Nanobody mutations against proteasome assembly chaperone 4

The target, proteasome assembly chaperone 4: MEEKQRRERIQGGSPRHAPEGAATPGISLHDFSGRAGEQLAHFHVMRLRDSLFLWVGAEPALRSLAVAMCSPHDSIPVSTSLLGDASDTTSNSLAQRLAKKTKKQVFVSYNLPNTDSSFMLHIENRIKEEMKAFPEKF

The starting nanobody, numbered sequentially along its chain: QVQLVESGGGLVQAGGSLRLSCVVSGSISDTVFMGWYRQAPGKQRELVAAIILGVLLIYVDSVKGRFTISKDNAKKTVYLQMNSLKPEDTADYFCNLLYGSNVLRQVWGQGTQVTVSS

This is the structural model for those sequences.
Amino acid sequence: MEEKQRRERIQGGSPRHAPEGAATPGISLHDFSGRAGEQLAHFHVMRLRDSLFLWVGAEPALRSLAVAMCSPHDSIPVSTSLLGDASDTTSNSLAQRLAKKTKKQVFVSYNLPNTDSSFMLHIENRIKEEMKAFPEKF
Amino acid sequence: QVQLVESGGGLVQAGGSLRLSCVVSGSISDTVFMGWYRQAPGKQRELVAAIILGVLLIYVDSVKGRFTISKDNAKKTVYLQMNSLKPEDTADYFCNLLYGSNVLRQVWGQGTQVTVSS
Repeated sequence: MEEKQRRERIQGGSPRHAPEGAATPGISLHDFSGRAGEQLAHFHVMRLRDSLFLWVGAEPALRSLAVAMCSPHDSIPVSTSLLGDASDTTSNSLAQRLAKKTKKQVFVSYNLPNTDSSFMLHIENRIKEEMKAFPEKF
Repeated sequence: QVQLVESGGGLVQAGGSLRLSCVVSGSISDTVFMGWYRQAPGKQRELVAAIILGVLLIYVDSVKGRFTISKDNAKKTVYLQMNSLKPEDTADYFCNLLYGSNVLRQVWGQGTQVTVSS
């Protein structure tokens, strides 16, 4: 049996067609998991300079996407929805909170069905725990 | 000062192919998102495909395996190769670009019409 190890370069469910992402010194990839109740959630993080991309989900999916960054004139980060139902603001809210914490541009794709506020607090706390343990990945 | 000009739309039979181009005027050094959206009559504009941070390719489920987004940095151009076209792909297609380091700027093109006949 071949024991070739795959290098972990790209996270998420979509195939890669852009070769420029491989071995770029400024790109960091980080995967982790966590339970919120009975839900096992998977987290994929990509960091590039002052930007972050966070994908959260259980199965490969892309249900919503938002970006947020801090405004120099506001304490609340500005967010923009890039994909998803206009009534689903979960990715926007999480992006705003993470942009405030990191002072970075943050893309969030939230793909879990549960959007309850107490559940979302568990998700956010798990991300914050990982930021403490591996700050260089964020 | 950044402007986007789409081209490559037209009338095509189902099963056919088109390649859309989006040419960027101005600097793209701080680009963080390059996307193709579409809007059918009476529908909201929806994302089709995007390049996030220059490296992460995303596609909505309805186009996976049929559409390919790509870029050519030297030509400052974003492409959407559309294969196996269906009547449901009929829409105005818009290029979108987010750029900036301190304040995120969003720019839209004026669109290019794609009509897929059965």

All structures and outcomes here were predicted computationally, and none was tested by experiment.

1. When V32I was introduced, the predicted complex was tighter. In CDR1, valine had rested against target F107; isoleucine kept that contact and also reached target Q105. The extra carbon probably covered more of this strand, although binder L56 lost target R16 and binder L104 lost target V67. This variant became the template.

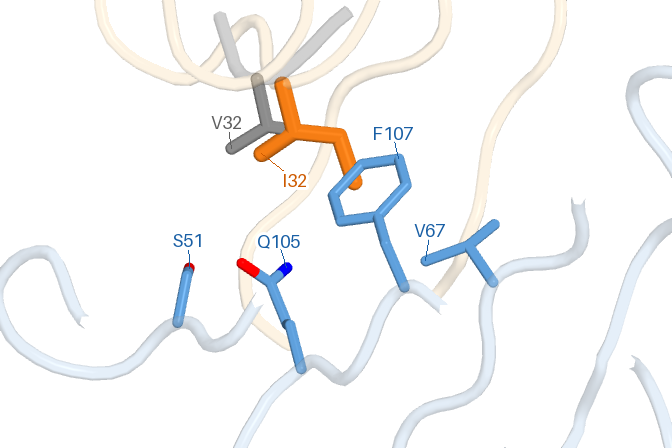
V32I beside target Q105 and F107, with the old side chain gray, the new one orange and target residues blue. The close-ups each come from a single predicted structure, whose polar contacts are dashed; the text goes by what most predictions agree on, which may be fewer bonds.

2. Carrying F33V/I58N, the binder was predicted to interact far more weakly than the template. F33 in CDR1 had lain against target L82 and F107, and I58 in CDR2 against target L62. The variant could not be placed reliably, so its contacts were unknown. Shrinking one hydrophobic side chain and making the other polar could each have been costly.

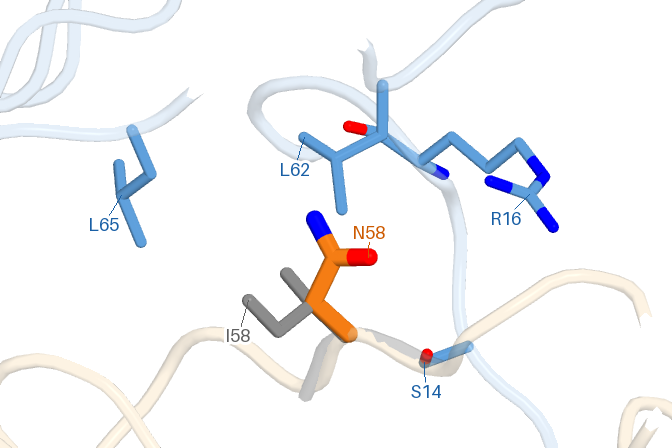
I58N laid onto the earlier pose, near target L62 and L65.

3. The predicted affinity with F33E/G54L fell far below the template's, again without a trustworthy binding mode. Glutamate would put a charge where the ring had met target L82 and F107. G54 had made no consistent target contact, but leucine might have strained CDR2. The two effects could not be separated.

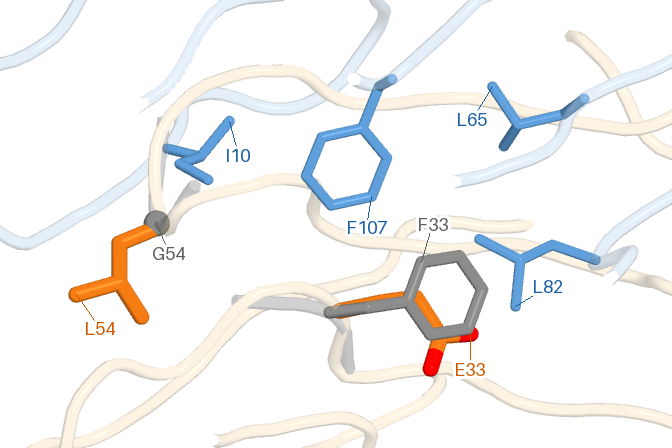
F33E/G54L laid onto the earlier pose, with target I10, L65, L82 and F107.

4. With L57T/I58V in CDR2, the modelled complex was tighter. L57 had only grazed target I10, Q11 and G13, whereas T57 formed a main-chain hydrogen bond with the backbone of I10. V58 kept the contact with target L62 and added I10, while binder L104 picked up target S79. The smaller side chains may have let the target's N-terminal segment approach, though neither could be credited alone. Both entered the template.

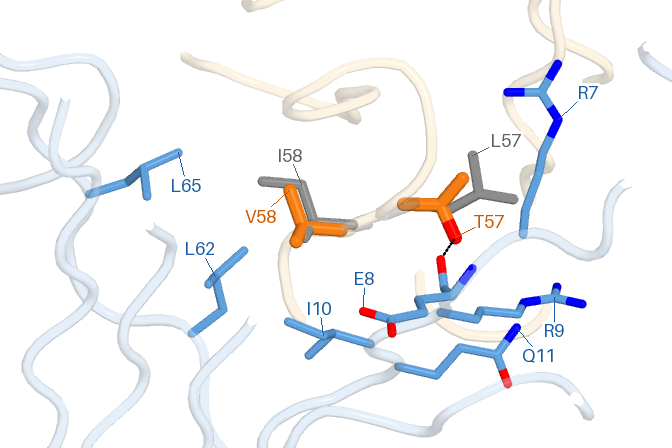
L57T/I58V with target I10, Q11 and L62.

5. Carrying G100P/V103T in CDR3, the binder made a stronger predicted interaction than the template. Glycine's backbone hydrogen bond to target Q105 gave way to packing by the proline ring. Position 103 stayed peripheral, brushing target V78 as well as M69. The binder shifted: its L104 gained target A68 and a backbone hydrogen bond to target T80, and its Q106 also settled against T80. Proline may have stiffened the loop in a useful shape, but it was not tested alone. The pair was carried forward.

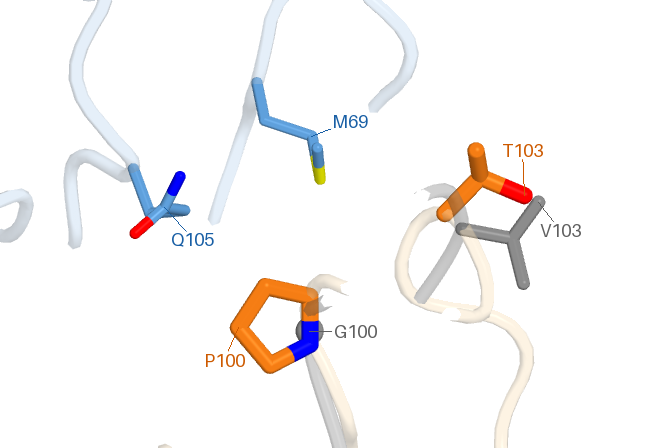
G100P/V103T with target M69 and Q105.

6. The affinity computed for L53F/Y59F trailed the template's. In CDR2, L53 had sat among target M46, L48, S51 and F107; the ring kept these and added target L52 and F53. Position 59 remained marginal, skimming target G12 as well as L62. In CDR3, N102 gained target P72, but P100 lost target Q105 and Q106 lost target T80. The bulkier residue may have disturbed the fit, though Y59F could also have contributed.

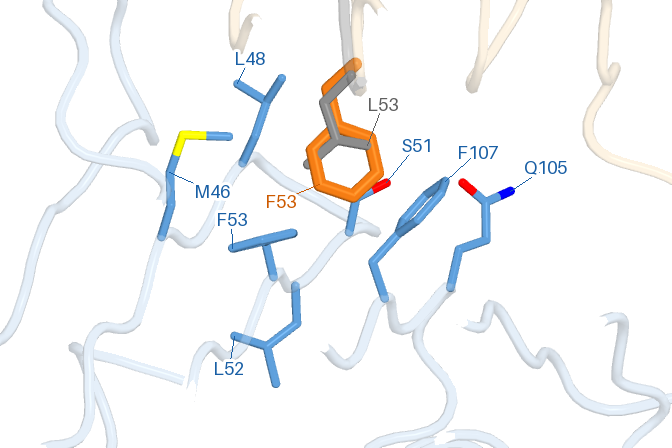
L53F among target M46, L48, S51, L52, F53 and F107.

7. When L56N/Q106G was introduced, the predicted complex was much weaker and its arrangement uncertain. L56 in CDR2 had covered target M46 and F53, a nonpolar surface that an amide would probably suit poorly. Glycine also removed the CDR3 side chain lying against target T80, so either mutation could have been responsible.

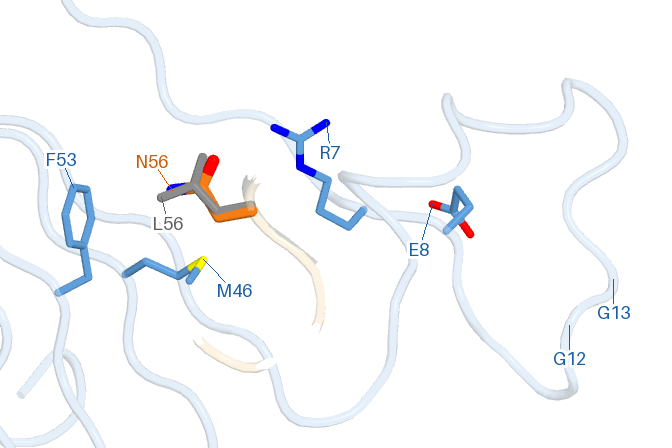
L56N with target M46 and F53.

8. Carrying F33I alone, the binder was predicted to bind far more weakly than the template, and no dependable placement emerged. Hydrophobicity was evidently not enough here. A shorter, branched side chain probably could not fill the space between target L82 and F107 as the flat ring had.

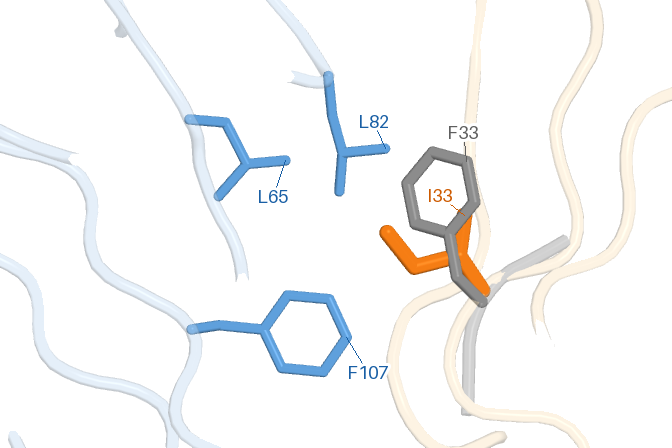
F33I laid onto the earlier pose, with target L65, L82 and F107.

9. The predicted affinity conferred by F33V alone was far below the template's. Valine still touched target F107 but no longer L82, and the binder shifted. Framework Y37 lost its hydrogen bond to the L82 backbone, and binder L104 and Q106 both let go of target T80. Binder L56 gained target Q11 and binder N102 gained target P72, apparently to little benefit. F33V could therefore have been enough to explain variant 2.

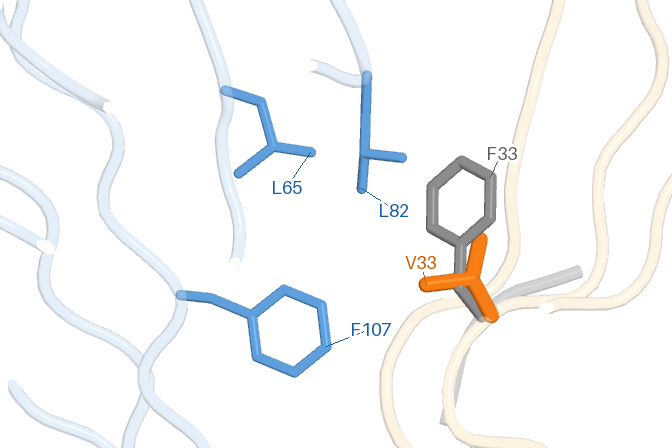
F33V with target L65, L82 and F107.

10. With I32L/L56I, the modelled complex was weaker. Both residues kept their target partners, Q105 and F107 for position 32, and M46 and F53 for position 56. In CDR3, N102 gained target P72 and Q106 gained target L82, while P100 lost target Q105. These contacts did not clearly explain the decline.

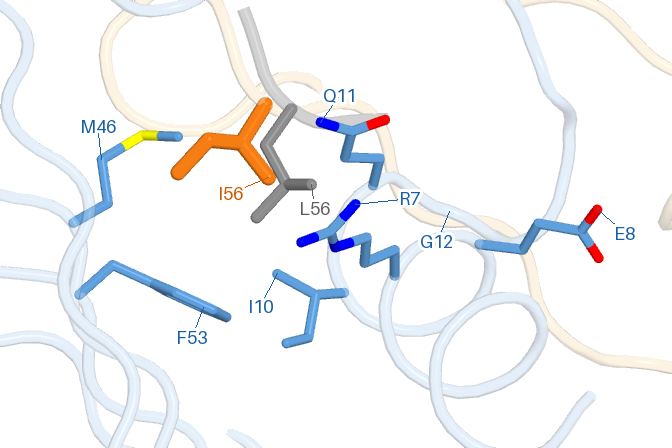
L56I with target M46 and F53.

11. Carrying L56S/P100T, the binder had a far weaker predicted interaction than the template and could not be positioned with confidence. Serine offered little to cover target M46 and F53, and threonine removed the ring that had met target Q105 and perhaps constrained CDR3. As in variant 7, the polar residue at 56 came with a second mutation, leaving its own cost unknown.

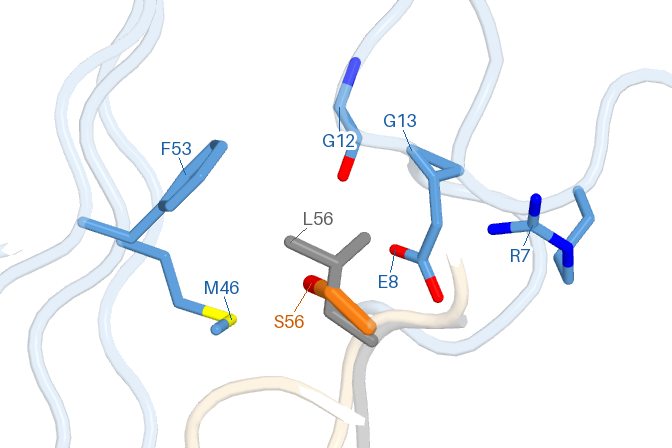
L56S laid onto the earlier pose, with target M46 and F53.

12. The affinity computed for F33L fell far short of the template's. Leucine kept target L82 but lost F107, the reverse of valine. CDR3 loosened too, with P100 leaving target Q105, and L104 and Q106 losing their hold on target T80. Of the side chains tried, only phenylalanine appeared able to bridge L82 and F107.

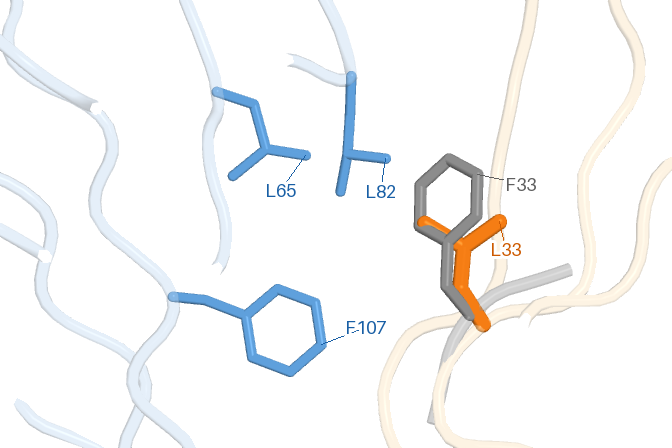
F33L with target L65, L82 and F107.

13. When L104Q was introduced, the predicted complex was much weaker. This CDR3 leucine had nestled against target V67, A68, M69 and V78, with its backbone hydrogen-bonded to target T80. Glutamine retained only M69 and V78, and binder P100 lost target Q105. The polar amide probably fitted this hydrophobic patch badly and so failed to hold the backbone in place.

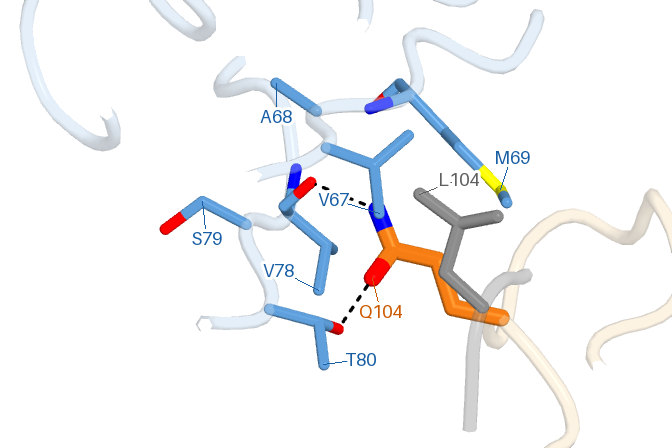
L104Q with target V67, A68, M69, V78 and T80.

14. Carrying V58E/L104D, the binder was predicted to interact far more weakly than the template, and it adopted a different pose. E58 left target L62 for target L48 and a salt bridge with target R49, while D104 made no lasting target contact. Both mutations put charges where hydrophobic contacts had been, which probably disfavored the original arrangement. The salt bridge did not compensate.

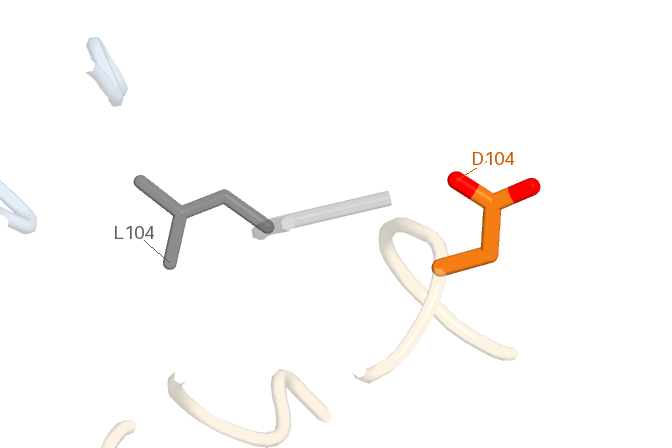
L104D with the old binder laid onto the new pose, and no target residue near enough to draw.

15. The predicted affinity with I32L alone roughly equalled the template's, and the mutation was not kept. Leucine met target Q105 and F107 as isoleucine had. Binder L53 lost target L48 and binder P100 lost target Q105 at no evident cost. This pointed to L56I, alone or in combination, as the liability in variant 10.

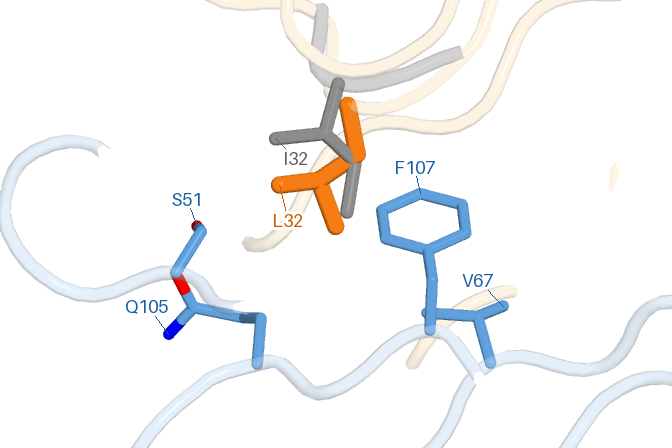
I32L beside target Q105 and F107.

16. With T57P, the modelled complex was essentially as tight as before, and the template stayed unchanged. Neither residue held a consistent target contact. The backbone hydrogen bond to target I10 seen in variant 4 had not persisted in the template, so proline apparently had little to disrupt.

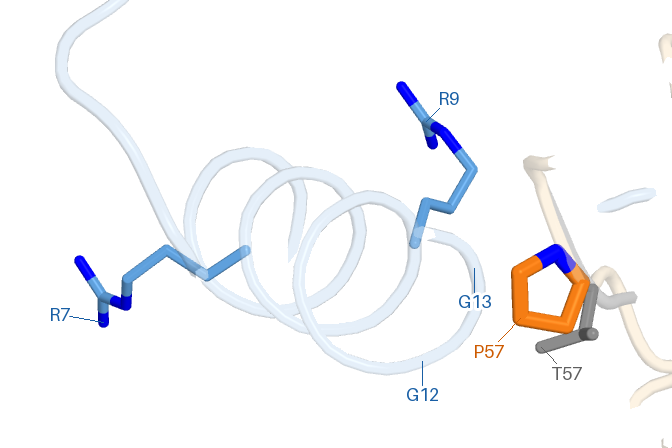
T57P with target R7, R9, G12 and G13.

The best design was variant 5, carrying V32I/L57T/I58V/G100P/V103T. It had a confidently modelled interface and was predicted to bind far better than the starting nanobody.

Its sequence: QVQLVESGGGLVQAGGSLRLSCVVSGSISDTIFMGWYRQAPGKQRELVAAIILGVLTVYVDSVKGRFTISKDNAKKTVYLQMNSLKPEDTADYFCNLLYPSNTLRQVWGQGTQVTVSS

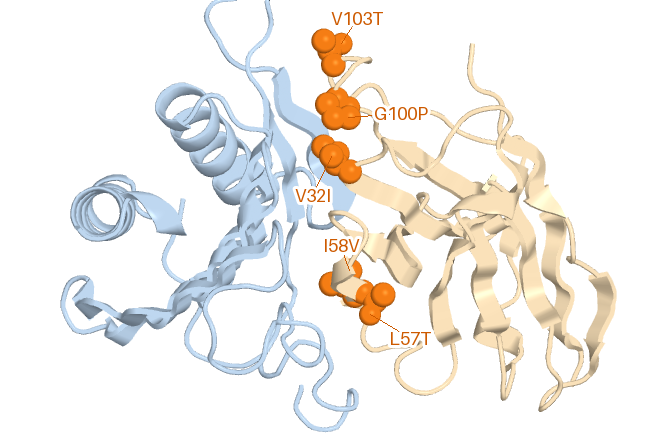
The final complex, with the target pale blue, the binder pale orange and side chains that differ from the start as orange spheres.

Overall, the predictions favored hydrophobic side chains closely fitted to the target's strands. The clearest needs were phenylalanine at binder position 33, spanning target L82 and F107, and leucine at 104, against target V67, A68, M69 and V78 with its backbone bonded to T80. Position 32 accepted isoleucine or leucine beside target Q105 and F107. On evidence from paired mutations, CDR2 did best with leucine at 53 and 56, around target M46, and valine at 58, against target L62. CDR3 did best with P100 against target Q105 and Q106 against target T80, while position 57 tolerated threonine or proline. Binder Y37, L47, I52, V55 and L98 also lined the interface but were never varied.

The predictions argued most firmly against smaller aliphatic residues at 33 and a polar residue at 104. Less certainly, they disfavored polar or charged residues at 56 and 58, isoleucine at 56 and an aromatic ring at 53.